Nanobody edits against a DUF6876 domain-containing protein

The target is a DUF6876 domain-containing protein from Pseudomonadota.

Target sequence: MNEMINNATPTVQSVSCIPARMTSNELSSSLAQCRGSELWYRHNINRAMLYTDGVKYFADEAGGQGAYWFIDLIAVKYFSLLHKSAFLHIKLNVSHDNKASISIDDGNDNVLAAAKIKFTDVQKGEWRFYLTDNTLLLPSEY

Starting nanobody, numbered sequentially rather than by an antibody scheme: EVQLVESGGGVVQPGGSLRLSCVASRITFHYHNMAWYRQTPGNQRDWLATIFSNGFRDYADSVKGRFTVSRDNAKNTVYLQMNSLRPEDTALYYCRDQILEYWGQGTLVTVSS

All structures and changes in binding described here are computed predictions, not measurements.

The first mutant combines Y31W, N33Y, F52Y and R57S. Binder Tyr31 rests on the target's Tyr68 and Trp69, Asn33 hydrogen-bonds to the backbone of target Phe119, Phe52 lies against that residue, and Arg57 grazes target Gln13 and Val15. Put simply, the edits are predicted to make this binder stick less tightly, so the starting design remains the current lead. Trp31 reaches target Gln65 and Gly66 but leaves Trp69. Both new tyrosines keep target Phe119, while binder Phe56 slips off it as the pose shifts. Those losses may outweigh the gains.

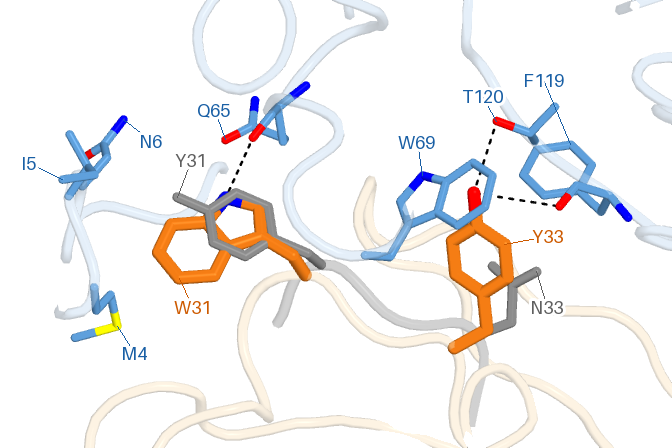
Y31W and N33Y near target Gln65, Trp69 and Phe119, with old side chains gray, new ones orange and target residues blue. Dashes in these pictures mark polar contacts in a single prediction; only those that persist from model to model count as bonds in the text.

H30R changes a CDR1 histidine with no stable target contact. As a result, predicted affinity roughly holds, and the edit is not kept. Arg30 hydrogen-bonds to target Gln65, and binder Thr28 and Ile99 gain contacts, but Phe56 leaves target Phe119, possibly an even trade.

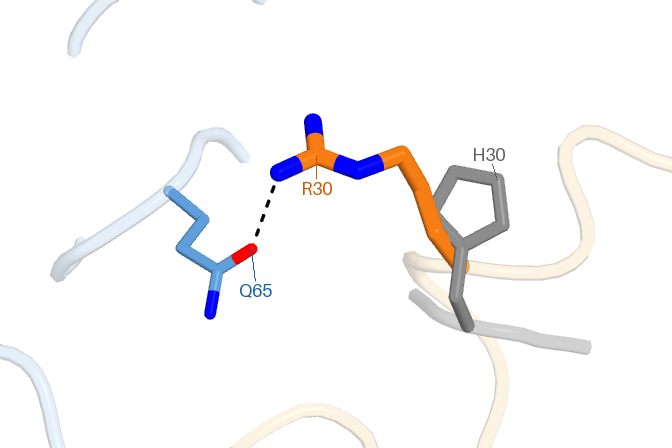
H30R beside target Gln65.

H30R is next paired with F52K, which replaces a CDR2 ring lying against target Phe119. Per the model, the pair probably impairs recognition. Lys52 still meets target Phe119, while Arg30 only brushes target Gln65. Since H30R alone is neutral, lysine seems costly here, perhaps because a flexible chain covers an aromatic ring less well.

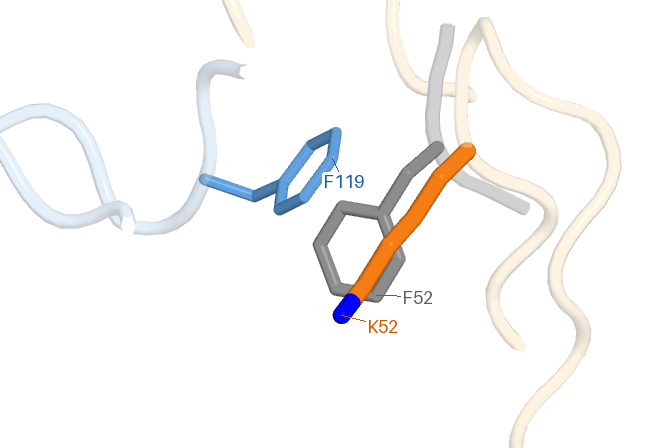
F52K beside target Phe119.

I27Y, S53R, F56L and R57L come together. Binder Ile27 has no steady partner, Ser53 grazes target Gln65, Phe56 contacts target Cys17 and Phe119, and Arg57 skims target Gln13 and Val15. The set seems to diminish predicted affinity greatly. No reliable pose emerges, leaving no contacts to explain why.

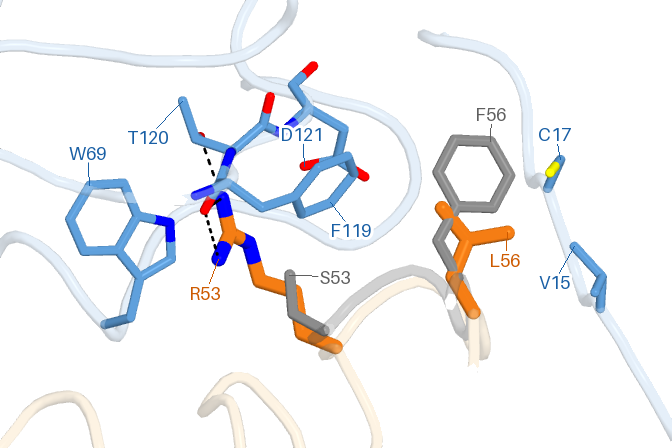
S53R and F56L near target Cys17, Trp69 and Phe119.

R26N, T28F and S53Q alter residues that lightly touch target Asn44, Asp72 and Gln65, respectively, while N54R alters one resting on target Phe119. This mutant is flagged as probably looser than the current lead in the prediction. Yet all four residues gain contacts, including hydrogen bonds from Gln53 to target Phe119 and Thr120 and a salt bridge from Arg54 to target Asp121. The contacts do not account for the decline.

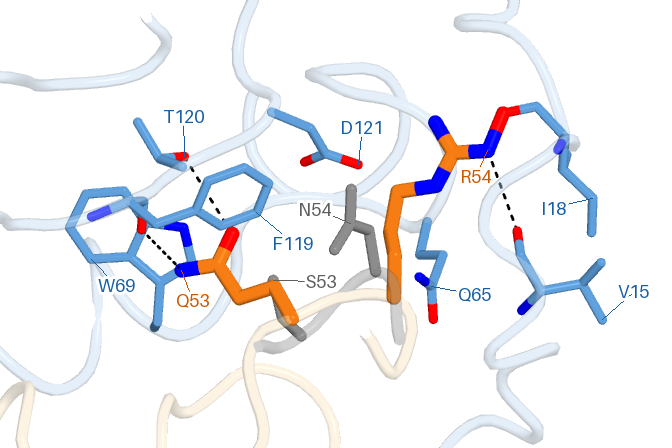
N54R and S53Q near target Ile18, Phe119, Thr120 and Asp121.

Y31T, S53D, G55D and Y102H replace the ring on target Tyr68 and Trp69, plus residues grazing target Gln65, Val15 and Val76. In the model, this variant looks like a far worse binder than the current lead. Its placement is uncertain. Losing aromatic packing or adding acids near target Asp121 could each contribute.

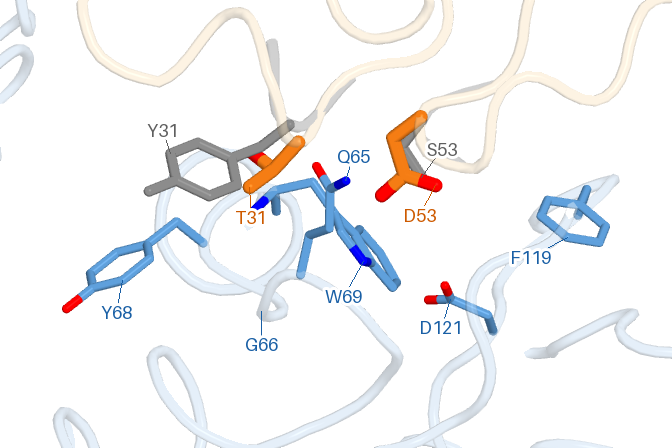
Y31T and S53D overlaid on the earlier pose, near target Tyr68, Trp69 and Asp121.

I27T, Y31F, F56W and L100R change the unengaged Ile27 and three packing residues: Tyr31 on target Tyr68 and Trp69, Phe56 on target Cys17 and Phe119, and Leu100 on target Asp72 and Val76. Put simply, the binder is expected to stick far less tightly. It finds no dependable pose. A charge beside target Val76 may be unwelcome, though that edit is not isolated.

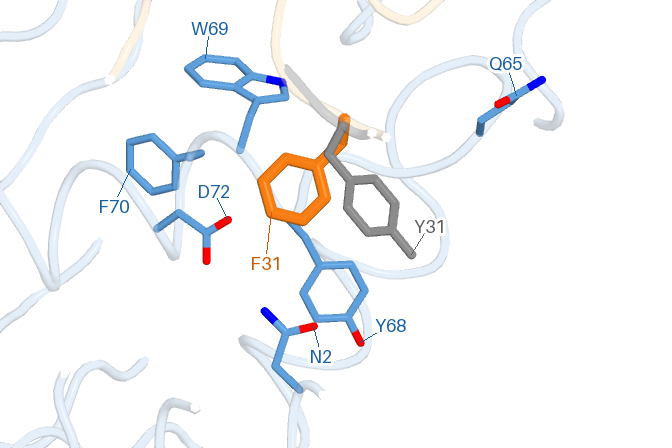
Y31F overlaid on the earlier pose, near target Tyr68 and Trp69.

L100Y and Y102F alter CDR3, where Leu100 sits against Asp72 and Val76 of the target's helix and Tyr102 brushes that valine. As a result, computed affinity decreases sharply. Tyr100 keeps leucine's partners, but Phe102 makes no lasting contact and binder Phe56 leaves target Phe119. The pose shifts, perhaps because the larger ring fits the helix poorly.

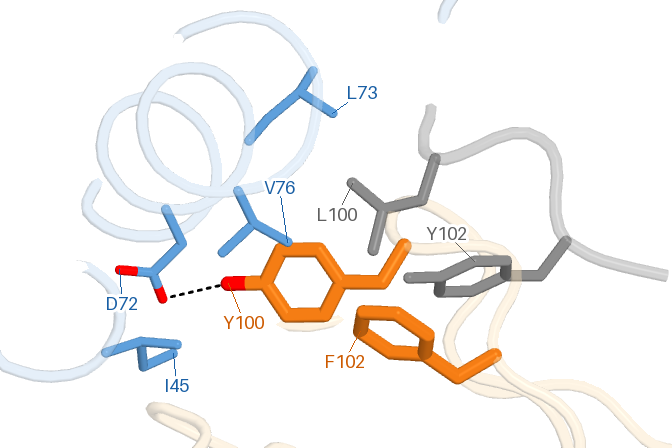
L100Y and Y102F near target Asp72, Leu73 and Val76.

The next mutant carries I27V, H32Y, F52I and E101D. Ile27 is free of the target, His32 contacts target Trp69 and hydrogen-bonds to Asp72, Phe52 meets target Phe119, and Glu101 forms a salt bridge with target Lys77. Per the model, these edits probably impair recognition. Tyr32 preserves histidine's interactions and Ile52 touches target Phe119 and Thr120. The shorter Asp101 loses the bridge, but the pose also moves, so the cause is unclear.

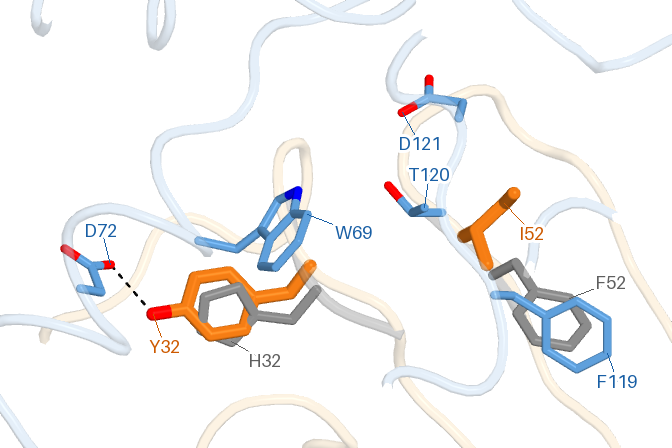
H32Y and F52I near target Trp69, Asp72 and Phe119.

F56L, R57F, L100W and Y102R span two loops. Phe56 rests on target Cys17 and Phe119, Leu100 rests on target Asp72 and Val76, and binder Arg57 and Tyr102 make only glancing contacts. The combination seems to diminish modelled affinity severely. No trustworthy pose results; excess bulk at binder position 100 is one possible reason.

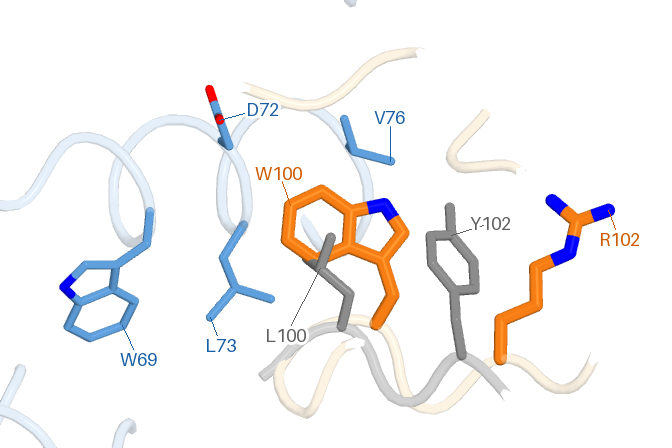
L100W and Y102R near target Asp72, Leu73 and Val76.

H30R, H32Y, F52K and Q98E are combined next. Binder His30 and Gln98 lack steady partners, His32 engages target Trp69 and Asp72, and Phe52 touches target Phe119. In the prediction, this variant looks like a better binder, and it becomes the current lead. Arg30 lies against target Gln65, Tyr32 keeps target Trp69 and the bond to Asp72, Lys52 keeps target Phe119, and Glu98 forms a salt bridge with target Lys118. Binder Asn33 and Leu100 add packing on target Phe119 and Leu73, respectively, while Phe56 disengages. Because H30R with F52K fares worse, the gain presumably requires Tyr32, Glu98 or both.

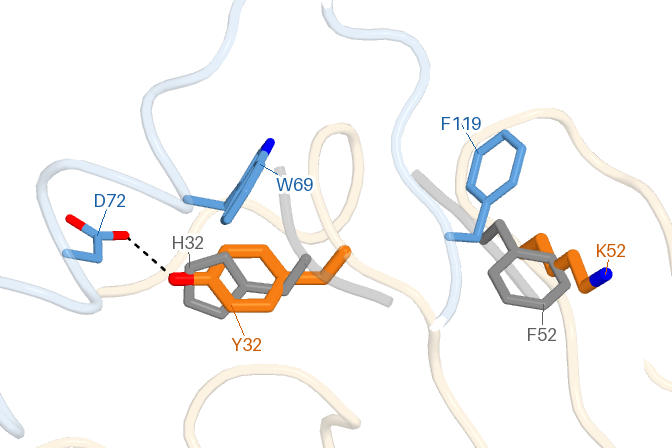
H32Y and F52K near target Trp69, Asp72 and Phe119.

N33P replaces the CDR1 asparagine now nestled against target Phe119. Put simply, it makes the modelled binder stick much less tightly. Pro33 scarcely reaches that ring, and the shifted pose brings binder Arg96 near the like-charged target Lys118. Proline cannot donate hydrogen bonds and restricts the backbone, so it may also distort the loop.

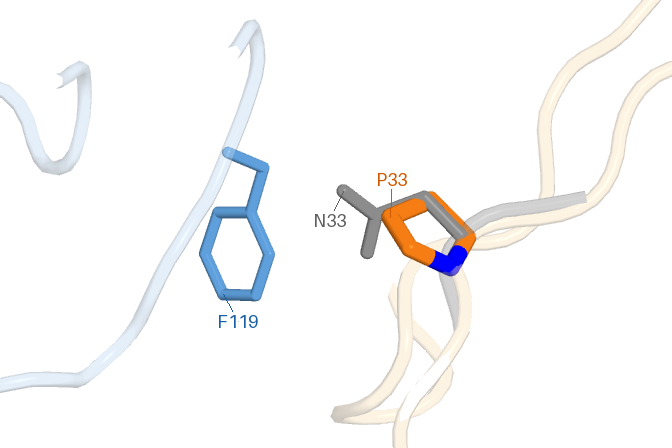
N33P beside target Phe119, with the old binder overlaid on the new pose.

N33P, at that same contact with target Phe119, is then joined by D58E, at a CDR2 position with no steady partner. As a result, predicted affinity decreases steeply. Neither new residue holds on to the target, and proline is the likely cause, given its effect alone.

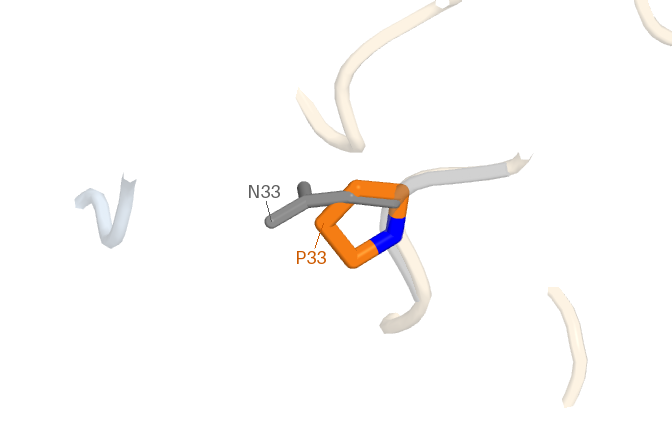
N33P, with the old binder overlaid on the new pose.

F56G removes a CDR2 ring that has no stable target contact in the current lead. Per the model, it probably enhances recognition, and the edit is carried forward. Gly56 has no partner either, so direct contacts do not explain the gain. Glycine may let the loop settle more comfortably.

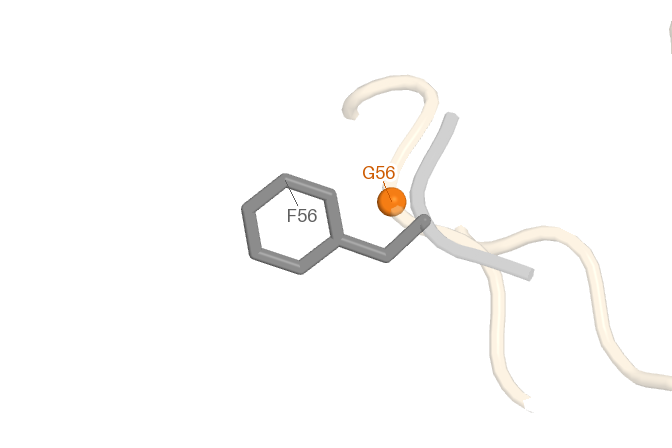
F56G, with no target residue close enough to draw.

R30H, N33P, K52G and E98D follow. Arg30 and Glu98 now only skim target Gln65 and Lys118, while binder Asn33 and Lys52 lie against target Phe119, the asparagine also bonding to its backbone. The edits seem to diminish computed affinity greatly. Pro33 and Gly52 hardly reach that phenylalanine, a loss apparently not offset by new contacts from binder Asn54 and Ile99.

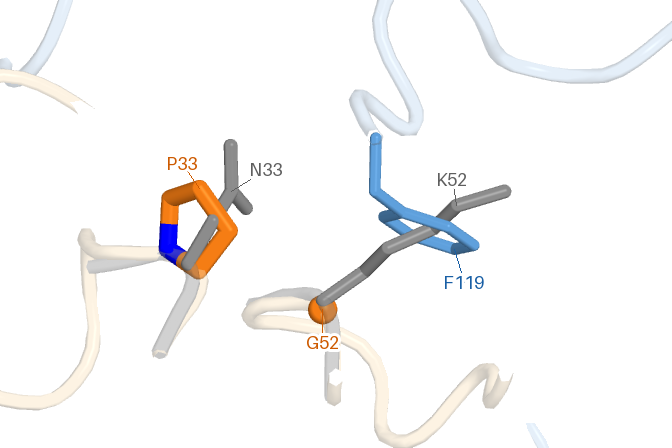
N33P and K52G beside target Phe119, with the old binder overlaid on the new pose.

Another mutant combines R30H, Y31H, N54F and Y102H. Arg30 grazes target Gln65; Tyr31 covers target Gln65, Gly66, Tyr68 and Trp69; Asn54 meets target Phe119; and Tyr102 meets target Val76. The prediction flags it as probably looser than the current lead. His31 gains hydrogen bonds to the target's backbone, and Phe54 spreads along target Phe119 to Asp121. However, His31 loses target Trp69, His102 loses target Val76, and binder Asn33 stops packing against target Phe119, which together may cost more.

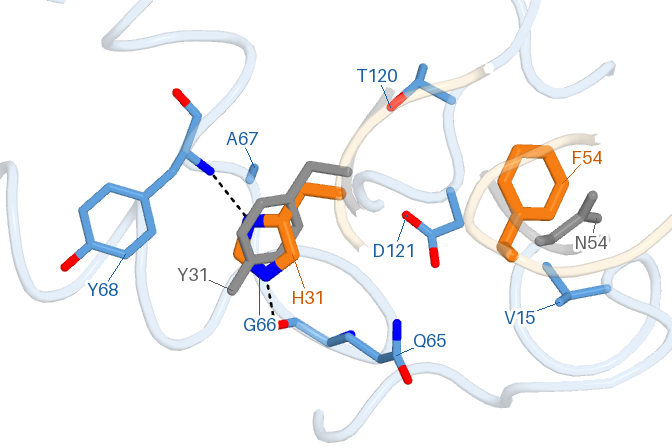
Y31H and N54F near target Gln65, Tyr68, Thr120 and Asp121.

L100E changes the leucine lying across target Asp72, Leu73 and Val76. As modelled, the variant looks like a much worse binder than the current lead. It has no well-defined pose. A carboxylate would plausibly repel the target's aspartate and be costly to bury against its nonpolar neighbors.

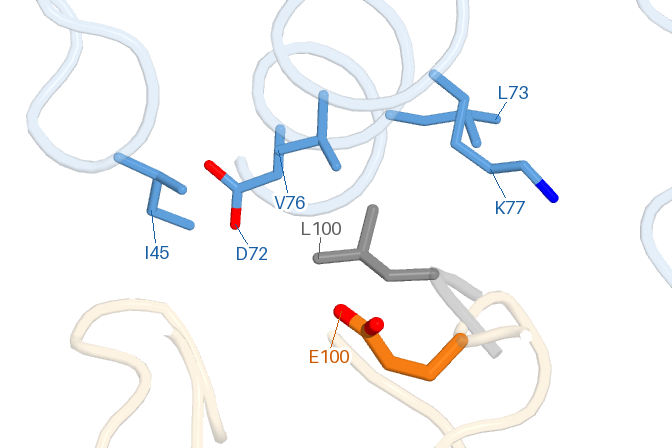
L100E overlaid on the earlier pose, near target Asp72, Leu73 and Val76.

F29V and E101G replace a CDR1 ring without steady target contact and the glutamate paired with target Lys77. Put simply, they are predicted to make the binder stick more tightly, and both are kept. Neither new residue engages the target. Instead, binder Ser53 gains a backbone hydrogen bond to target Gln65, and Asn54 meets target Cys17 and bonds backbone to backbone with target Ile18, although Tyr31 loses target Trp69. The benefit appears indirect and cannot be assigned to either edit.

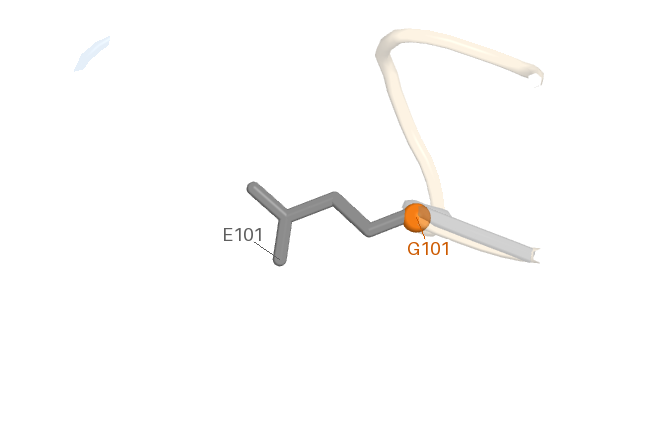
E101G, with the old binder overlaid on the new pose.

The best design carries F29V, H30R, H32Y, F52K, F56G, Q98E and E101G. It is predicted to bind far better than the start, with a confidently modelled interface.

Final sequence: EVQLVESGGGVVQPGGSLRLSCVASRITVRYYNMAWYRQTPGNQRDWLATIKSNGGRDYADSVKGRFTVSRDNAKNTVYLQMNSLRPEDTALYYCRDEILGYWGQGTLVTVSS

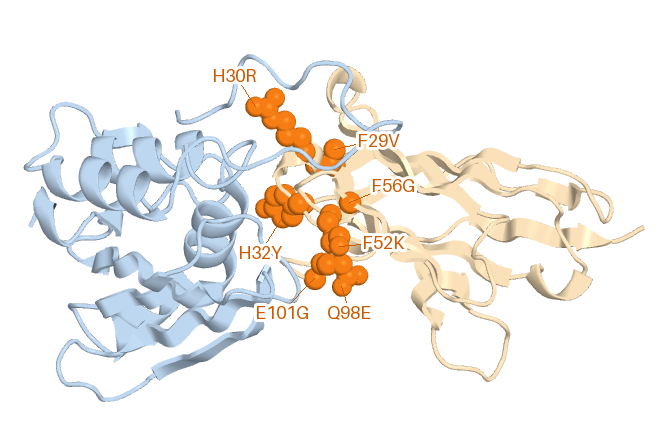
The final complex, with the target pale blue, the binder pale orange and side chains that differ from the start as orange spheres.

The predictions favor a binder that covers both the target's helix and its Phe119 loop. On the helix side, they favor aromatic residues at binder positions 31 and 32, against target Tyr68 and Trp69, with position 32 hydrogen-bonding to target Asp72. Aliphatic Ile99 and Leu100 cover target Trp69, Leu73 and Val76. Binder Asn33, Lys52 and Asn54 surround target Phe119, the two small amide residues combining packing with hydrogen bonds to the target's backbone. At the edges, binder Arg26 meets target Asn44 and Ile45, while Arg30 and Ser53 meet target Gln65.

The predictions also favor glycine at binder position 56 once its ring has disengaged, and they do not require the salt bridge to target Lys77. Arg30 and Lys52 are supported only in company with Tyr32 and Glu98. The clearest things to avoid are proline at binder position 33 and glutamate at 100. Every other mutant replacing Leu100, Tyr31, Asn54 or Tyr102 also fares worse, though always alongside other edits.